# Nanobody mutations against a Methylophaga SPOR domain-containing protein

The target is a SPOR domain-containing protein from Methylophaga.

Target sequence: ALAPALAPAPEKAAEQKNEILWVLQLASFGVRDNADALSKELESMGYNPLIEIVKTDKNPIYRVRLQPVADRDKLEKTAKMLSEKLKLSTQILQYQP

Starting nanobody, numbered sequentially like the target: QVQLVESGGGLVQAGGSLRLSCAASGIDFSKNVMAWYRQDPGKQRALVARIFDASVAGYDDSVKGRFTISRDNAKNTVHLQMNSLKPEDTAVYYCNARNFSLNREYWGQGTQVTVSS

All structures and binding outcomes here are computed predictions, and none has been measured.

## CDR1 and CDR3 beside the target helix

With the starting nanobody as the template, might an S30Y candidate be expected to bind more poorly?

Prediction: No, binding should be similar. The binder's Ser30, in CDR1, makes no steady contact, and the larger Tyr30 only grazes target Asp33 and Asn34. Such a light touch appears to add little, and the mutation is not kept.

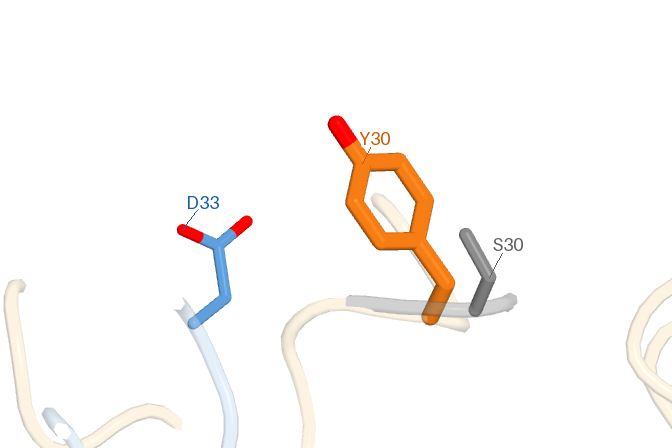
S30Y is shown near target Asp33, with the old side chain in gray, the new one in orange and the target in blue. Throughout, dashed lines are the polar contacts of just the one model drawn; the text goes by what most predictions agree on, which may be fewer bonds.

How does F100L rate as a change to binding?

Prediction: Most likely harmful. Phe100 in the binder's CDR3 rests against Ala37 of a target helix, while the leucine candidate cannot be placed reliably on the target. Leucine is also hydrophobic, so the size or flat face of the ring may be what matters. Phe100 stays.

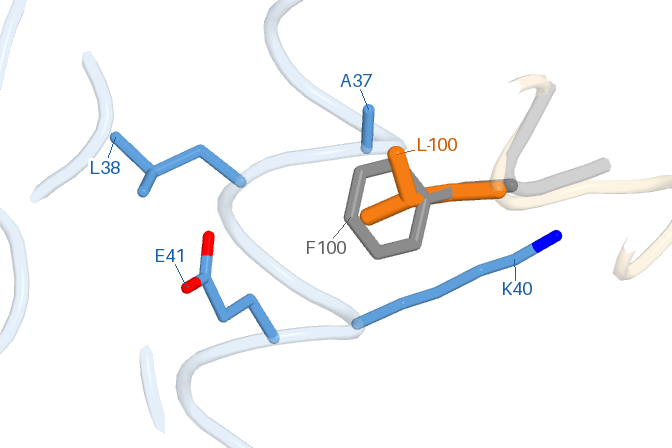
F100L is laid onto the template's pose, beside target Ala37, Leu38, Lys40 and Glu41.

## CDR2 and its polar and hydrophobic partners

Imagine a candidate that differs from the template only by R50F. How would its affinity compare?

Prediction: Much lower affinity is expected. The binder's Arg50 forms a salt bridge with target Glu41 and a hydrogen bond to the backbone of target Leu86. Phenylalanine's side chain can make neither, which plausibly explains why no dependable complex emerges.

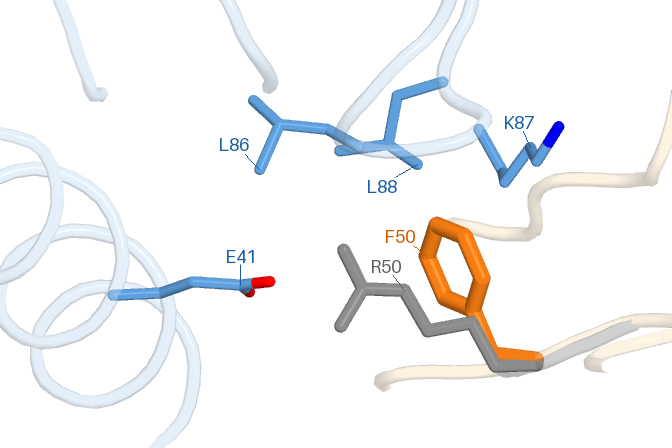
R50F is overlaid on the template's pose, with target Glu41, Leu86, Lys87 and Leu88.

Might R50D be expected to weaken binding?

Prediction: Yes, far poorer binding is expected. The candidate has no well-defined position on the target. Aspartate is short, cannot donate arginine's hydrogen bond and would bring a negative charge toward target Glu41, so polarity alone seems insufficient.

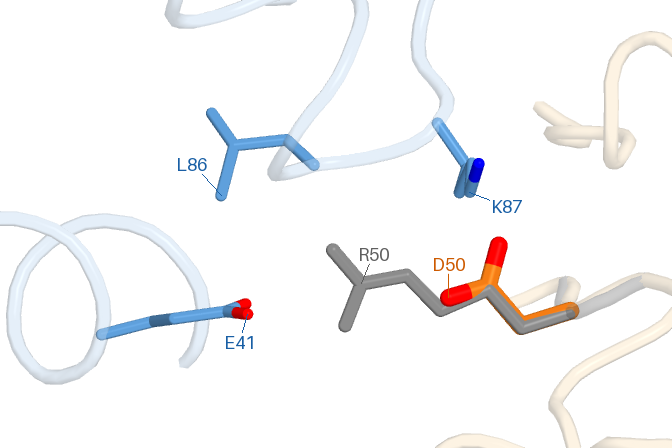
R50D is placed in the template's pose, near target Glu41, Leu86 and Lys87.

How would you rate the effect of D53Y on binding?

Prediction: Very harmful, most likely. The binder's Asp53 hydrogen-bonds to target Asn34, and with tyrosine the binding geometry becomes uncertain. A bulky ring probably cannot reproduce the close approach of a small carboxylate to that amide.

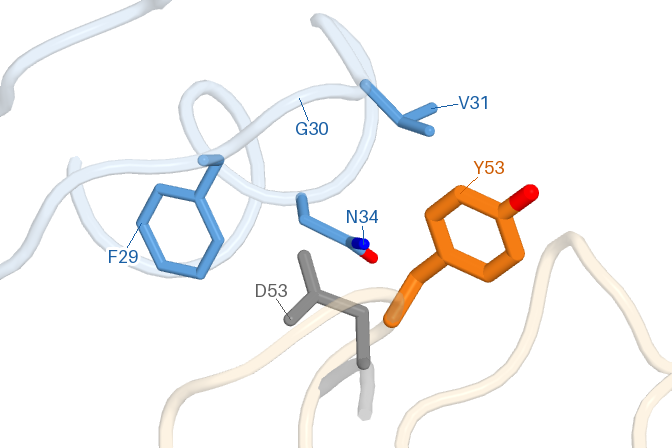
D53Y is laid onto the template's pose, with target Phe29, Gly30, Val31 and Asn34.

Suppose A57L is the only change to the template. Where would affinity stand?

Prediction: Modelled affinity is far below the template's. The binder's Ala57 only brushes target Lys87 and Leu88, and the leucine candidate yields no trustworthy arrangement. Those faint contacts do not explain so large a loss.

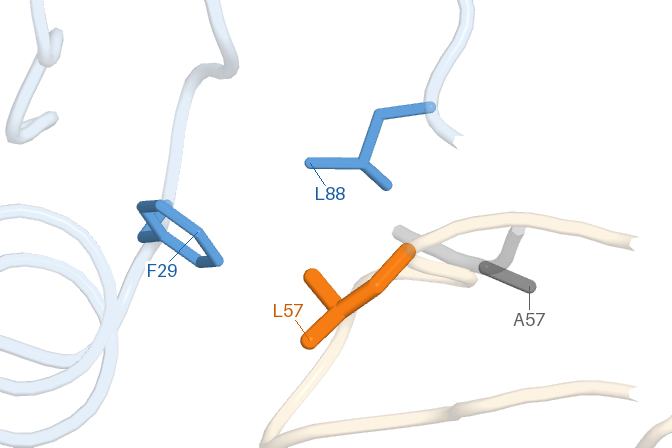
A57L is superimposed on the template's pose, beside target Phe29 and Leu88.

Might a V56L candidate be expected to bind less well?

Prediction: Yes, poorer binding is expected. The binder's Val56 lies against the ring of target Phe29, whereas the placement of the leucine candidate is uncertain. Both side chains are hydrophobic, which suggests that valine's shorter, beta-branched shape fits better.

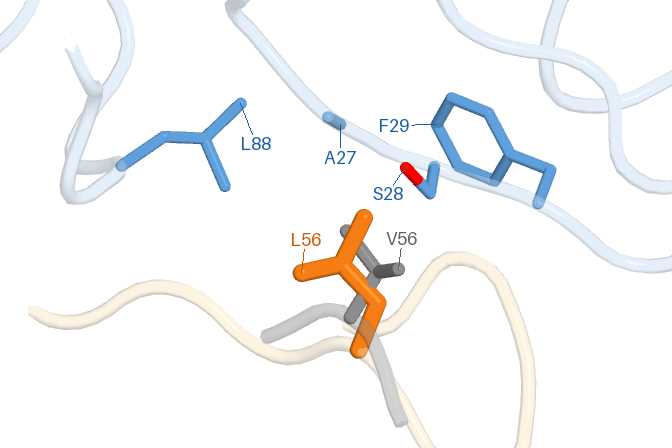
V56L is shown with target Ala27, Ser28, Phe29 and Leu88.

How does V56P rate at the same position?

Prediction: Most likely very harmful. The complex is too poorly defined to say whether the packing against target Phe29 survives. Proline restricts the backbone and removes its amide hydrogen, so it may distort CDR2. Val56 is retained.

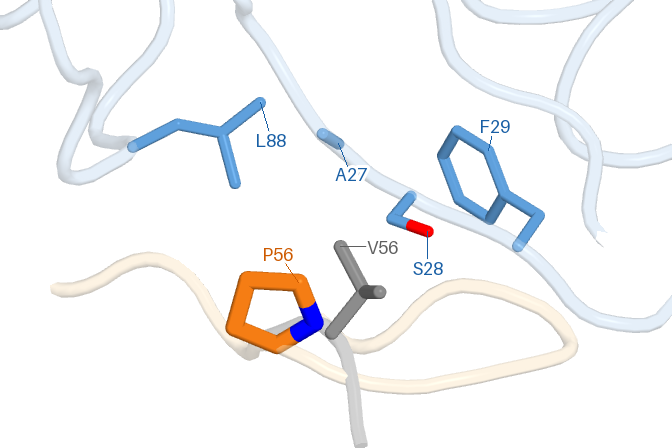
V56P is laid onto the template's pose, near target Ala27, Ser28, Phe29 and Leu88.

Picture the template with R50M alone. How would its affinity compare?

Prediction: Affinity is expected to be much lower. Methionine is long and flexible like arginine, but offers no charge for target Glu41 and no donor for the target's Leu86 backbone, and no reliable pose results. Together with R50F and R50D, this points to arginine's guanidinium group as the important feature.

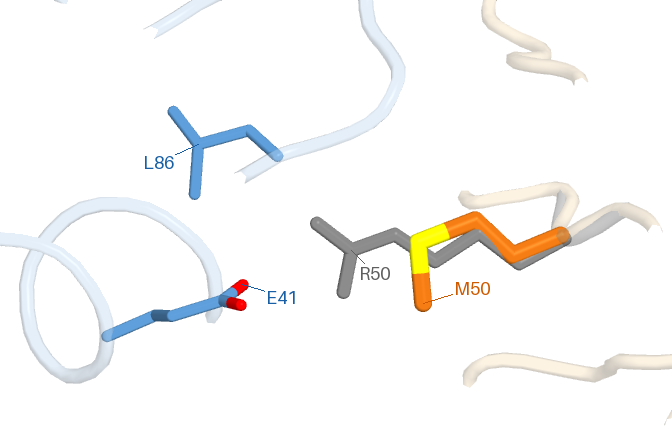
R50M is overlaid on the template's pose, with target Glu41 and Leu86.

Might D53N be expected to give poorer binding?

Prediction: Yes, modelled binding is weaker. Asparagine is close to aspartate in size and could in principle still hydrogen-bond to target Asn34, yet the candidate does not settle into a clear position. The charged carboxylate may be the better acceptor.

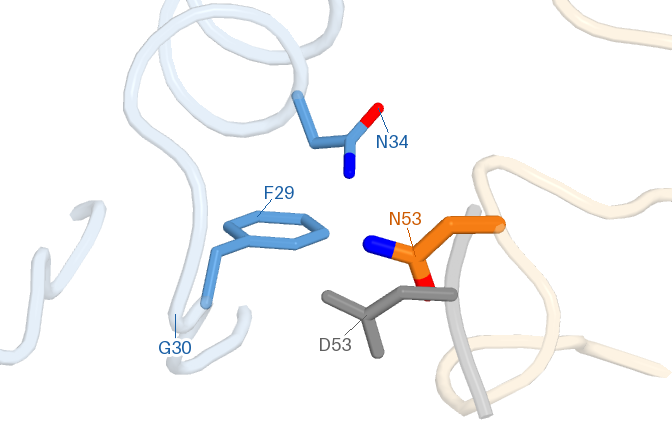
D53N is shown beside target Phe29, Gly30 and Asn34.

What rating does D53S earn for its effect on binding?

Prediction: Harmful, most likely. No dependable pose emerges, and serine's short, neutral side chain may replace aspartate's bond to target Asn34 poorly. As with asparagine, the loss is smaller than with tyrosine, suggesting that bulk carries an extra cost. Asp53 stays.

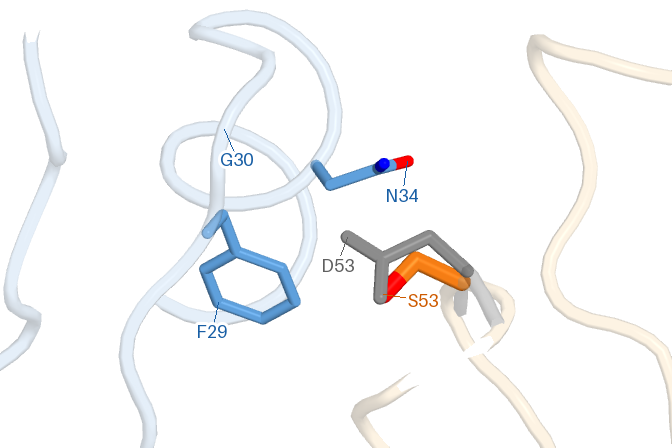
D53S is shown with target Phe29, Gly30 and Asn34.

Imagine that only A57K separates a candidate from the template. How would their affinities compare?

Prediction: The candidate's computed affinity is much higher, and it becomes the template. Like alanine, the binder's Lys57 only skims target Lys87 and Leu88, so its contacts do not explain the gain. The contrast with A57L hints that a flexible, charged side chain suits this position better than a branched, hydrophobic one.

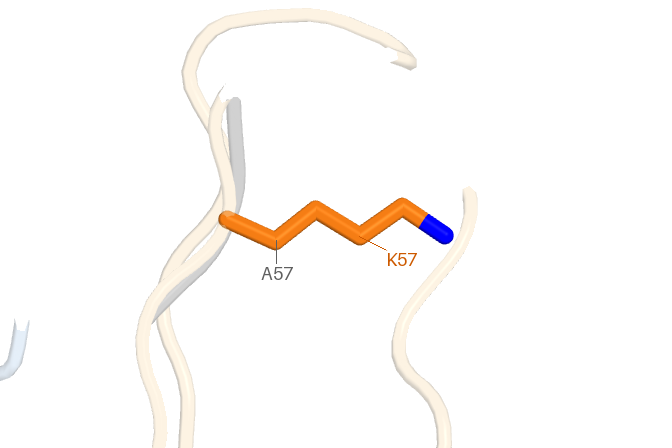
A57K is shown with no target residue close enough to be drawn.

Might adding F52M to the A57K template be expected to weaken binding?

Prediction: Yes, much poorer binding is expected. In this template, the binder's Phe52 packs against target Phe29, Asn34, Leu38 and Leu88, while Met52 keeps only Phe29. The broad ring seems to bridge strand, helix and loop in a way that a slender chain cannot.

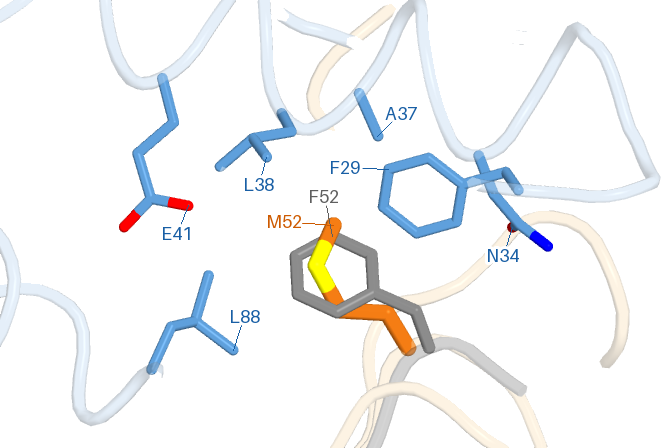
F52M is shown among target Phe29, Asn34, Ala37, Leu38, Glu41 and Leu88.

How does F52A rate as a change to binding?

Prediction: Most likely very harmful. Alanine removes the ring altogether, and the candidate cannot be positioned with confidence. A methyl group probably leaves the surface around target Phe29, Leu38 and Leu88 unfilled. Phe52 is retained.

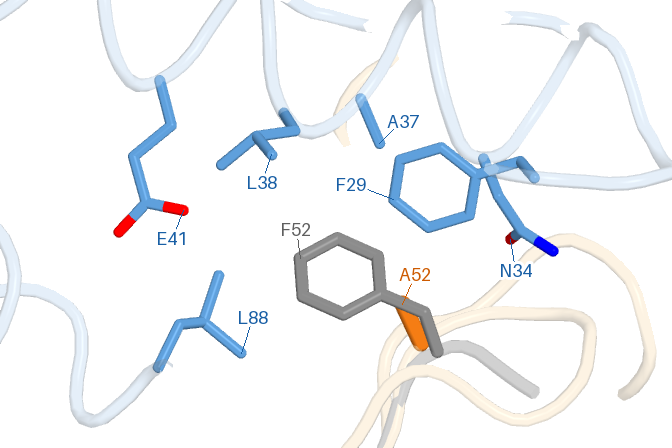
F52A is laid onto the template's pose, among target Phe29, Asn34, Ala37, Leu38, Glu41 and Leu88.

## The CDR1 rim

Suppose a candidate differs from the template only by S30D. How would its affinity compare?

Prediction: Roughly unchanged affinity is expected. The binder's Ser30 now lightly touches target Asn34, and Asp30 has no steady contact. Elsewhere, the binder's Arg50 gains packing against target Leu86 without evident benefit. Position 30 appears tolerant, and the template keeps serine.

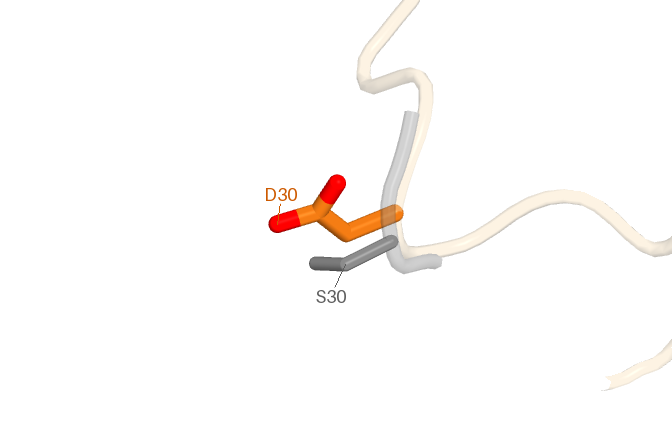
S30D is shown with no target residue near enough to appear.

Might a D28T candidate be expected to bind more poorly?

Prediction: No, better binding is expected, and D28T joins A57K in the template. Neither Asp28 nor Thr28 of the binder steadily contacts the target, but the binder's Val56 gains packing against target Leu88. The effect is presumably indirect, perhaps through loop shape or the removal of a negative charge.

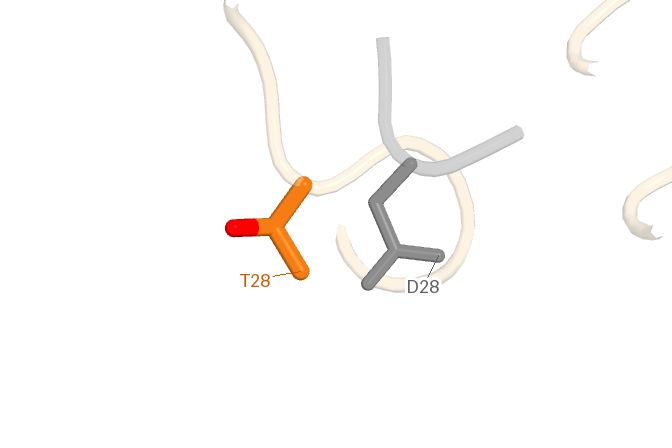
D28T is shown with no target residue close enough to be included.

## CDR2 around target Phe29 and Asn34

How does D53Y rate on the D28T/A57K template?

Prediction: Very harmful again, most likely. The binder's Asp53 still hydrogen-bonds to target Asn34, and tyrosine again leaves the pose unresolved. The two retained mutations apparently do not relax the preference for a small acceptor here.

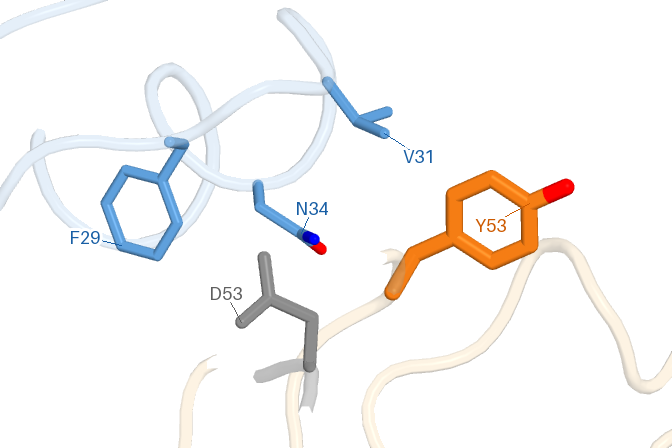
D53Y is shown near target Phe29, Val31 and Asn34.

Imagine the template with F52W as its only further mutation. How would its affinity compare?

Prediction: Much lower affinity is expected, and the template stands. The binder's Phe52 now contacts target Phe29, Asn34, Ala37, Leu38 and Leu88. Trp52 keeps Phe29 and Leu88 but loses the helix, and the binder's Val56 loses its packing against target Leu88. The larger ring probably cannot sit in the same space without shifting its neighbors.

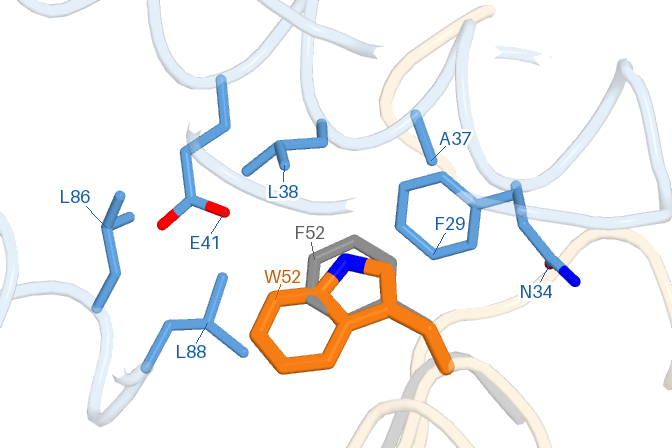
F52W is shown among target Phe29, Asn34, Ala37, Leu38, Glu41, Leu86 and Leu88.

## The whole interface

The best design overall is D28T/A57K. It has a confidently modelled interface and is predicted to bind far better than the starting nanobody.

Final sequence: QVQLVESGGGLVQAGGSLRLSCAASGITFSKNVMAWYRQDPGKQRALVARIFDASVKGYDDSVKGRFTISRDNAKNTVHLQMNSLKPEDTAVYYCNARNFSLNREYWGQGTQVTVSS

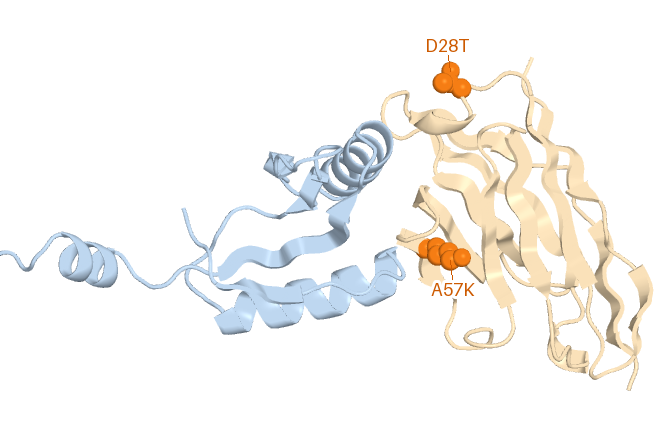
The final complex shows the target in pale blue and the binder in pale orange, with the D28T/A57K side chains as orange spheres.

The predictions favor a binder anchored by CDR2. Its Arg50 supplies a positive charge for target Glu41 and a hydrogen bond to the target's Leu86 backbone, while its Asp53 offers a small acceptor to target Asn34. The binder's Phe52 spans target Phe29, Asn34, Ala37, Leu38 and Leu88, and its compact Val56 covers target Ala27, Phe29 and Leu88.

Around this core, phenylalanine is favored over leucine at binder position 100, which lies against target Lys40 and Glu41 in the final model. The binder's Lys31 and Asp60 form salt bridges with target Asp33 and Lys87, respectively, and its Leu47 also rests against that Lys87, although none of these three is tested by mutation.

The predictions also favor lysine at binder position 57 and threonine at 28, despite little or no direct contact, and are indifferent to the changes tried at 30. They argue against removing the charge at 50 or 53, using a smaller or larger side chain at 52, and placing leucine or proline at 56 or leucine at 57.